A phenylalanine, flanked in sequence by methionine and leucine, marked the largely hydrophobic site examined on a DUF1569 domain-containing protein from Bacteroidota. Variants of a 68-residue minibinder were each compared with the baseline, the best design up to that point. No binding was measured; every structure and outcome was computed.

Target sequence: MKNLFDNSTYDEIVHRLEQLRPEMKAQWGVMTPAQMLAHCKEAFKVPLSPVKLPRMFLGYILGPLMKHQLYNDKPWKRNLPTAPNFKIRDERNFDAEKNGLMQLINQFHHAGPDGISKYPHPMFGTFTPEQWGKSMYKHLDHHLTQFGV

Starting binder sequence: MEYSEKEVQELAKFLIEAVENGTNKEEFKDMSEETKRMEAWAVLLVISVFGTIEILDDDEYLDKIINN

Computed backbone of the complex, before any changes:
Amino acid sequence: MKNLFDNSTYDEIVHRLEQLRPEMKAQWGVMTPAQMLAHCKEAFKVPLSPVKLPRMFLGYILGPLMKHQLYNDKPWKRNLPTAPNFKIRDERNFDAEKNGLMQLINQFHHAGPDGISKYPHPMFGTFTPEQWGKSMYKHLDHHLTQFGV
Amino acid sequence: MEYSEKEVQELAKFLIEAVENGTNKEEFKDMSEETKRMEAWAVLLVISVFGTIEILDDDEYLDKIINN
């Protein structure tokens, strides 16, 4: 799995986001491009959180079973259930969401392996910096692919 | 191994009730609807990743788990 801390991987993601247009149609699911950008922003808030996020109880049991799936080479299935707190139901401004996501991606990449949160993921528990870099790329790649970019 | 949507729903309800009743921890005794939805999502995610189930309207499905 590519790692978002790598410069070549960061450059790839930036170029793919630059190709995204607000009128593009998802190849699966119901999100607009603006809603997908907002959804991805919510995912980045976890490794960038300045405070510990509350752990889920079933995360202690189910998280270890799932954790490897977030950074392995197996592509995500289409139409997986979205965490309720990451689900975007309202209309969003494409340019605002794209700029916001670009800022979070930039912040994550330039913080580096030592500059991101050391707190556990609410569902999946503690990630190494390598696991964070791989999982953030895997999630972005899934949703960029969803829109053909 | 295939599970029906109803079997998954009943499993999720059972696990959430076991958390509320079995932990003796006050923080899980009277979980909010939002917290219960997050816990139910964890069950759906695991089964969707490793099973063959596909839930097209996950909001409606999660509501059935926590409100039924």

## Variant 1: Asp59→Ala

The predicted effect of Asp59→Ala on affinity was detrimental. The replacement removed a negative charge from binder helix 4, but neither design could be placed reliably on the target, so contacts offered no explanation.

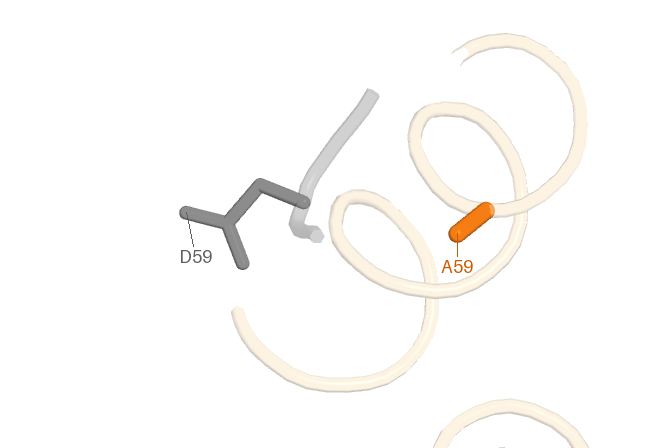
Asp59→Ala, with the old binder overlaid on the new pose, the old side chain gray and the new orange; target residues, blue elsewhere, were too distant to draw. Throughout, dashed lines are the polar contacts of just the one model drawn; the text follows the consensus of the predictions, so the two can differ.

## Variant 2: Trp41→Met

Modelled binding of the Trp41→Met variant fell short of the baseline. A flexible side chain replaced a broad aromatic ring in helix 3. Both poses were uncertain, leaving the cause open.

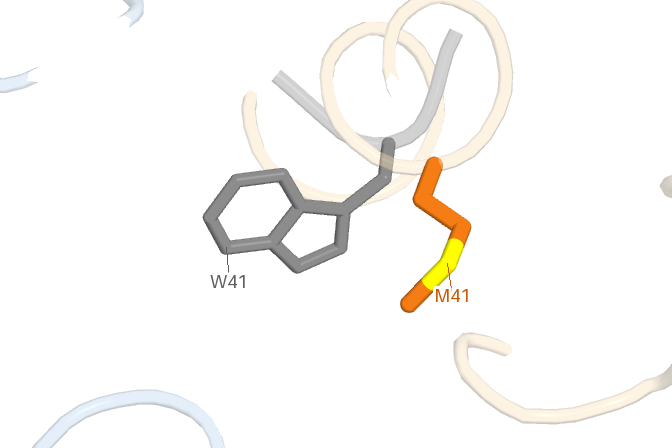
Trp41→Met, with the old binder overlaid on the new pose and no target residue within drawing range.

## Variant 3: Phe28→Met and Glu39→Tyr

For Phe28→Met with Glu39→Tyr, binding was expected to fall. Helix 2 lost a ring, while helix 3 exchanged a carboxylate for one. Neither design had a dependable pose, and the two effects could not be separated.

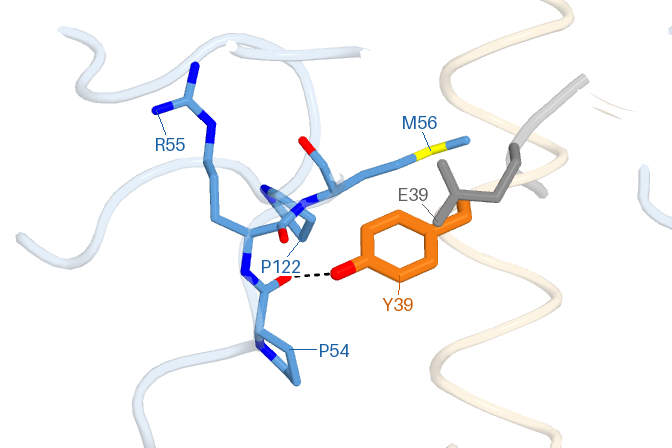
Glu39→Tyr near target Pro54, Arg55, Met56 and Pro122, with the old binder overlaid on the new pose.

## Variant 4: Glu27→Leu

After Glu27→Leu, the binder showed a predicted gain in affinity. It now adopted a defined pose, in which Leu27 of helix 2 grazed target Phe57. A nonpolar side chain probably suited that ring better than a charge, although the contact was light. This variant became the baseline.

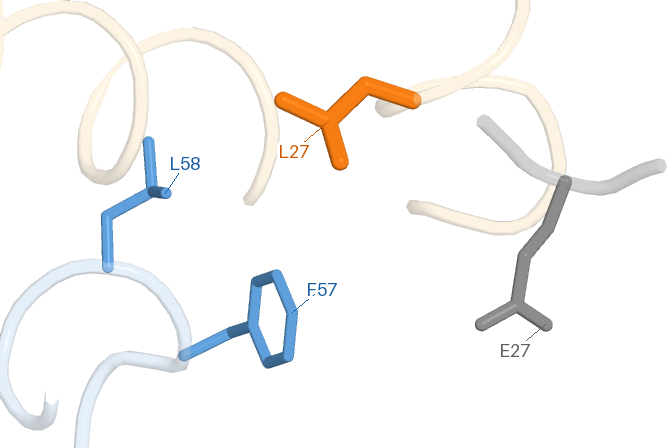
Glu27→Leu near target Phe57 and Leu58, with the old binder overlaid on the new pose.

## Variant 5: Glu2→Ser and Phe28→Met

The computed effect of Glu2→Ser with Phe28→Met on affinity was detrimental. Position 2, in the N-terminal loop, made no lasting target contact in either form. Phe28 had rested against target Leu58, whereas methionine did not, although binder Glu39 gained packing there. Loss of the ring was a plausible cause, but was not isolated.

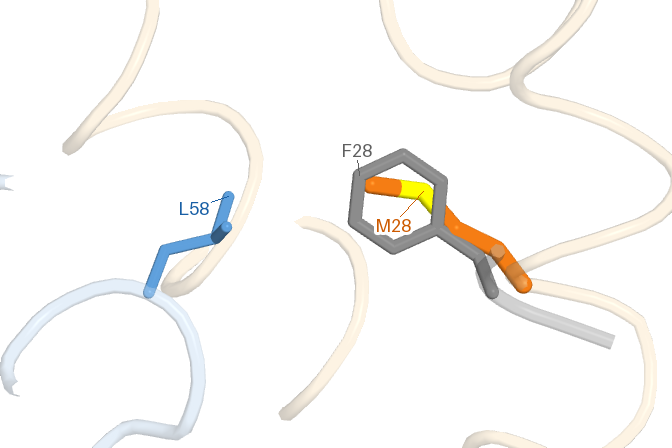
Phe28→Met beside target Leu58.

## Variant 6: Met38→Leu and Ser48→Met

Modelling Met38→Leu with Ser48→Met gave a loss in binding relative to the baseline. In helix 3, Met38 had lain against target Met56, Pro84 and Asn85, while Ser48 had touched target Pro81 and hydrogen-bonded through its backbone to target Lys77. The variant had no reliable pose. Branching at position 38, bulk at position 48, or both may have spoiled the fit.

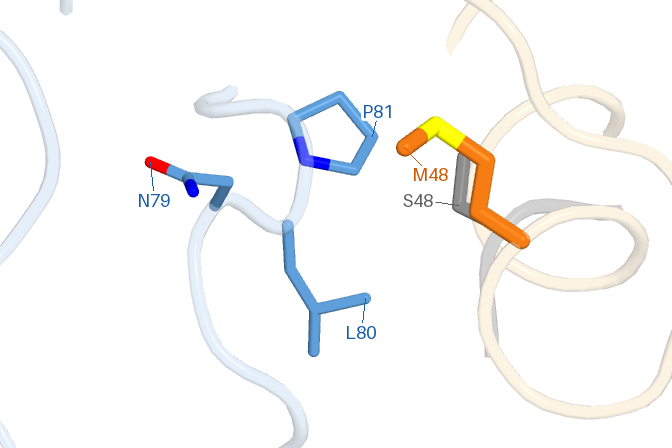
Ser48→Met beside target Asn79, Leu80 and Pro81.

## Variant 7: Ala42→Thr

For Ala42→Thr, binding was predicted to weaken. Ala42 of helix 3 had sat against target Met123, and with threonine the binder's placement became uncertain. The position probably left little room for a larger, branched and partly polar side chain.

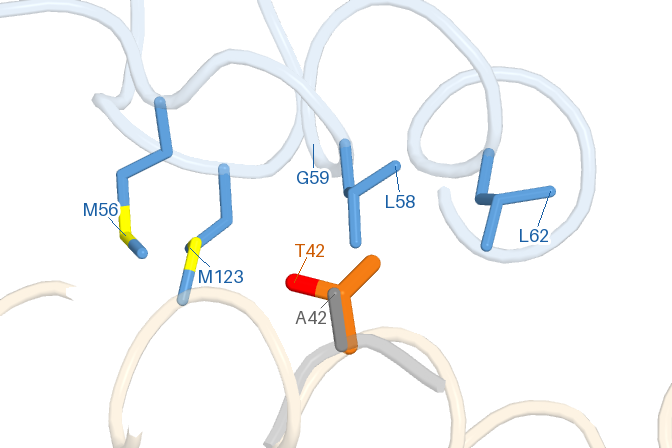
Ala42→Thr among target Met56, Leu58, Gly59, Leu62 and Met123.

## Variant 8: Glu39→Lys

After Glu39→Lys, the binder showed a large loss in predicted affinity. Glu39 of helix 3 had packed against target Met56 and Phe57 and hydrogen-bonded to the backbone of target Phe57 and Leu58. A carboxylate can accept hydrogen bonds from backbone amides, whereas lysine's ammonium group cannot, which probably explained why the variant lacked a defined pose.

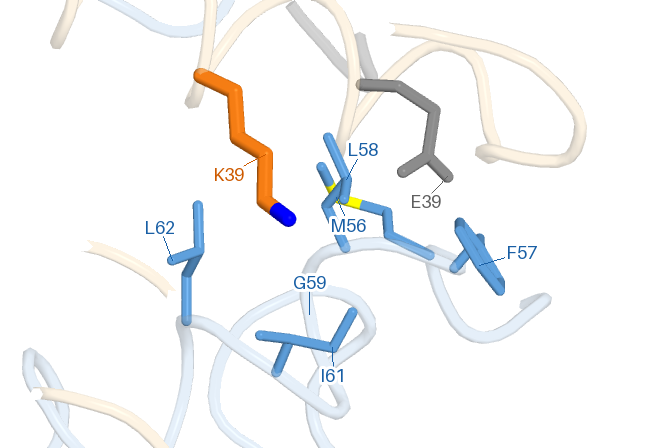
Glu39→Lys, overlaid on the earlier pose, with target residues including Met56, Phe57 and Leu58.

## Variant 9: Asn24→Phe

The predicted effect of Asn24→Phe on affinity was beneficial. Asn24 of helix 2 had made no persistent target contact. Phenylalanine just reached target Leu58, and binder Leu27 settled against target Phe57, suggesting better nonpolar coverage of this pair. The replacement joined Leu27 in the baseline.

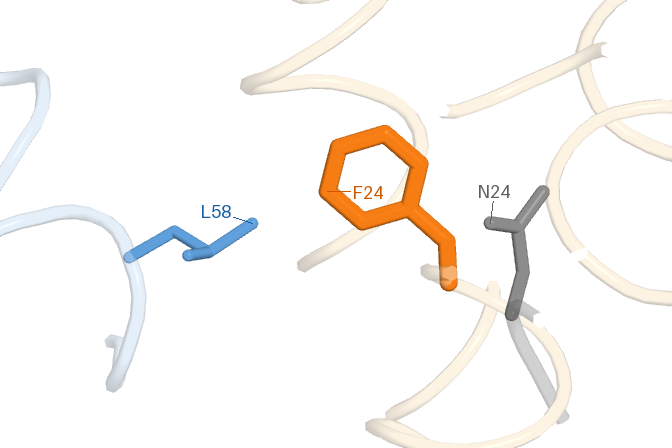
Asn24→Phe beside target Leu58.

## Variant 10: Val46→Trp

Modelled binding of the Val46→Trp variant fell far below the baseline. Val46 of helix 3 had contacted target Leu62 and Met66. Tryptophan kept both and reached target Leu65, which binder Leu11 no longer touched, while binder Leu15 met target Leu62. Despite the added contacts, the bulky indole probably crowded a space suited to valine.

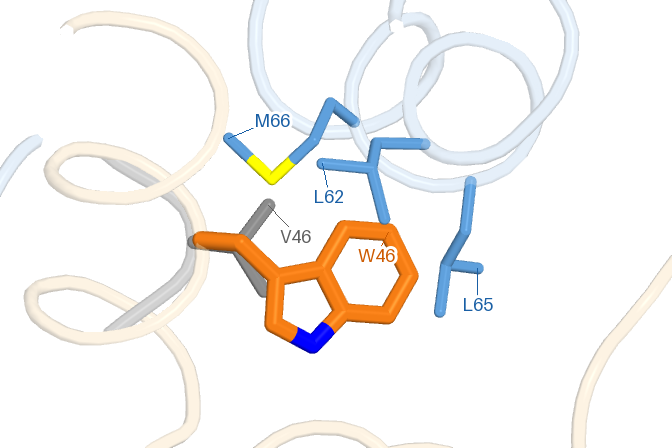
Val46→Trp beside target Leu62, Leu65 and Met66.

## Variant 11: Tyr3→Phe and Leu11→Phe

For Tyr3→Phe with Leu11→Phe, binding was expected to hold roughly level. Both positions stayed against target Leu65, with loop residue Phe3 adding target Pro64 and Phe11 of helix 1 adding target Leu62. Binder Glu5 formed a salt bridge with target Lys74, and binder Val8 and Leu15 gained packing, but binder Trp41 left target Phe124. The extra contacts brought no evident advantage, and the baseline was retained.

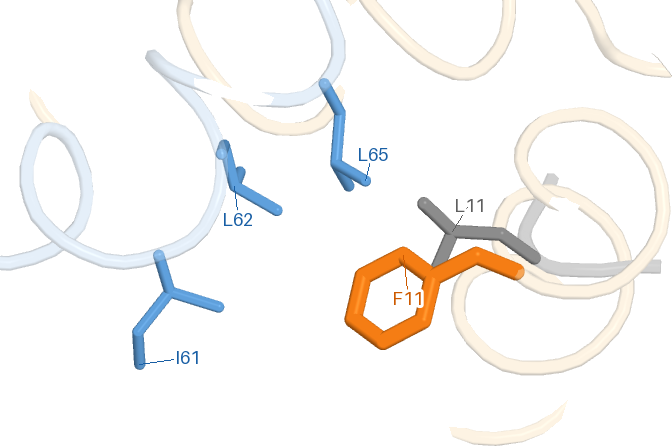
Leu11→Phe beside target Ile61, Leu62 and Leu65.

## Variant 12: Glu2→Arg and Leu11→Lys

After Glu2→Arg and Leu11→Lys, the binder gained predicted affinity over the baseline. Arg2 packed against and hydrogen-bonded to target His68, as Glu2 by then did. Lys11 preserved the contact with target Leu65, presumably through its aliphatic stem. Binder Tyr3, Leu15 and Phe24 gained packing against target Pro64, Leu62 and Leu58, respectively, while binder Trp41 lost target Phe124. The benefit may have been indirect and could not be assigned to either replacement. Both were carried forward.

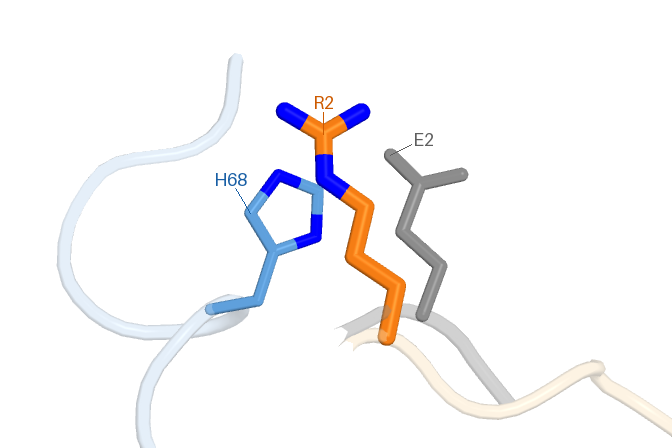
Glu2→Arg beside target His68.

## Variant 13: Arg2→Gly and Ser48→Arg

The computed effect of Arg2→Gly with Ser48→Arg on affinity was detrimental. Glycine gave up the interactions with target His68. Arg48 kept target Pro81 and added Leu80, but traded the hydrogen bond to target Lys77 for one to the backbone of target Asn79. Binder Asp58 left Pro81, and a potentially repulsive approach of binder Arg37 to target Arg89 disappeared. Either replacement could have been responsible.

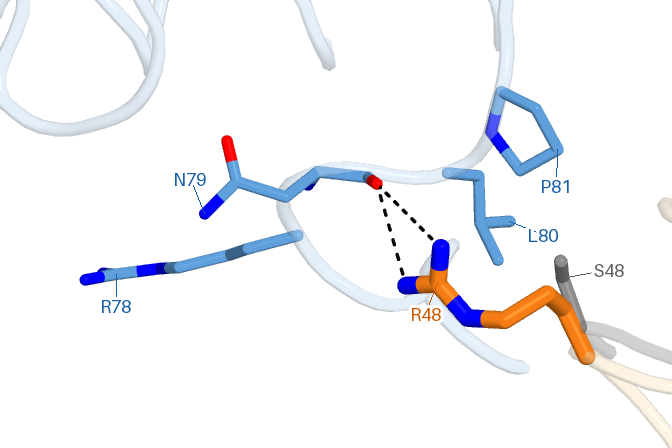
Ser48→Arg beside target Arg78, Asn79, Leu80 and Pro81.

## Variant 14: Phe28→Gly and Phe50→His

Modelling Phe28→Gly with Phe50→His gave a large loss in binding. Glycine removed the packing against target Leu58 and may have destabilized helix 2. In helix 3, His50 hydrogen-bonded to the backbone of target Leu65 instead of covering target Met66 and Gln69, and binder Arg2 lost its hydrogen bond to target His68. The new polar contact apparently could not offset the combined loss of aromatic packing.

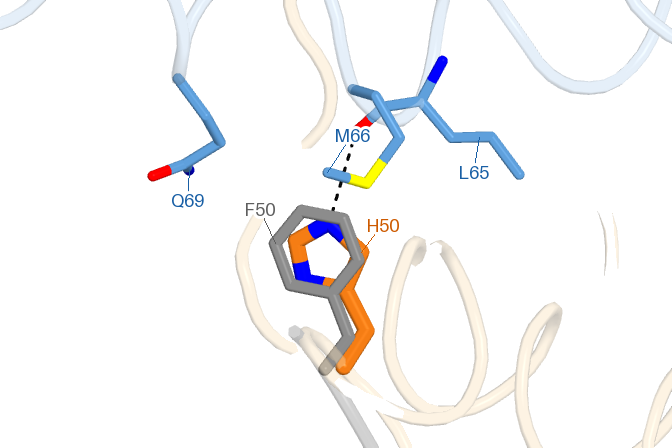
Phe50→His beside target Leu65, Met66 and Gln69.

## Variant 15: Leu27→Ile

For Leu27→Ile, binding was predicted to stay about the same. Both isomers lay against target Phe57, suggesting that nonpolar character mattered more than branching. Binder Arg2 lost its hold on target His68, while binder Met1 gained packing there. Leucine remained in the baseline.

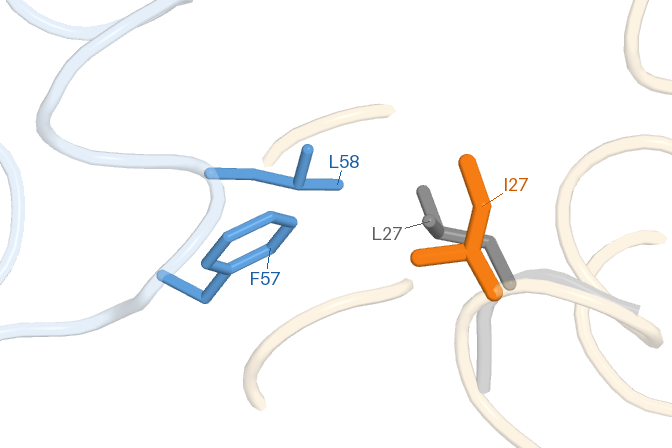
Leu27→Ile beside target Phe57 and Leu58.

## Variant 16: Tyr3→Ile

After Tyr3→Ile, the binder showed a loss in computed affinity. Tyrosine had spanned target Pro64 and Leu65, whereas isoleucine only brushed Leu65, and neighbouring Arg2 lost its interactions with target His68. An aromatic ring probably helped seat this loop, consistent with the packing retained by Phe3 in variant 11.

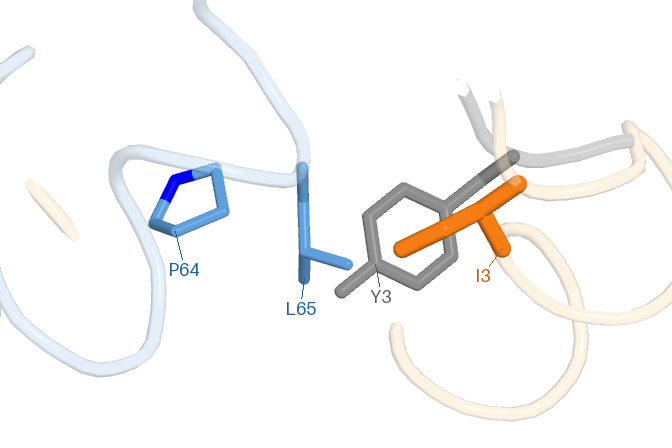
Tyr3→Ile beside target Pro64 and Leu65.

## Variant 17: Leu45→Pro

The predicted effect of Leu45→Pro on affinity was strongly detrimental. Leu45 had bridged target Met66, Pro81 and Phe124, of which proline kept only Met66. Binder Trp41 lost its packing and hydrogen bond with target Pro81, and binder Met38 left target Met56. New packing by binder Trp41, Ala42 and Val43 did not compensate. Proline, which lacks an amide hydrogen, probably distorted helix 3.

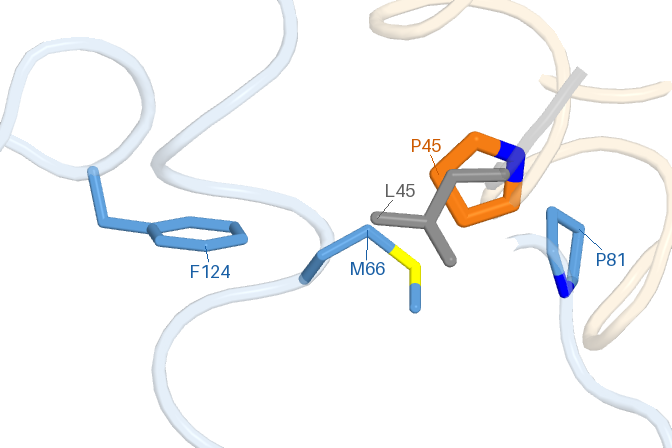
Leu45→Pro beside target Met66, Pro81 and Phe124.

## The resulting design

Variant 12 was the best overall, carrying Glu2→Arg, Leu11→Lys, Asn24→Phe and Glu27→Leu. It ranked far above the start in predicted binding, and its interface was modelled with confidence.

Final binder sequence: MRYSEKEVQEKAKFLIEAVENGTFKELFKDMSEETKRMEAWAVLLVISVFGTIEILDDDEYLDKIINN

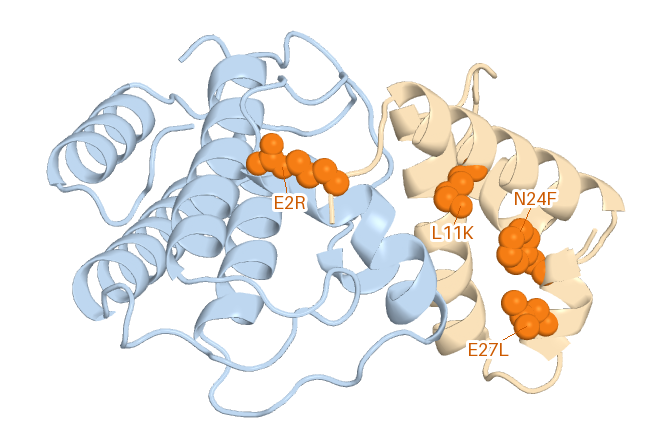
The final complex, with the target pale blue, the binder pale orange and side chains differing from the start as orange spheres.

## What the predictions favored

The predictions favored a mostly nonpolar helix 3 as the core of the interface. Binder Met38 and Trp41 covered target Met56 and the stretch from Pro81 to Asn85, while binder Leu45, Val46, Val49 and Phe50 surrounded target Met66. Small side chains suited positions 42 and 46, and possibly 48. The key polar residue appeared to be binder Glu39, a hydrogen-bond acceptor for the backbone of target Phe57 and Leu58.

Around this core, the models preferred an aliphatic residue at binder position 27 against target Phe57, phenylalanines at 24 and probably 28 against target Leu58, and an aromatic ring at 3 against target Pro64 and Leu65. Binder Arg2 and Lys11 were supported only as a pair. Binder Asp59 formed salt bridges with target Lys87 and Arg89 in the final model, suggesting a reason to keep an acid there.

The predictions argued most strongly against a positive charge at binder position 39, a bulky ring at 46, proline at 45, and removing the phenylalanines at 28 and 50 together.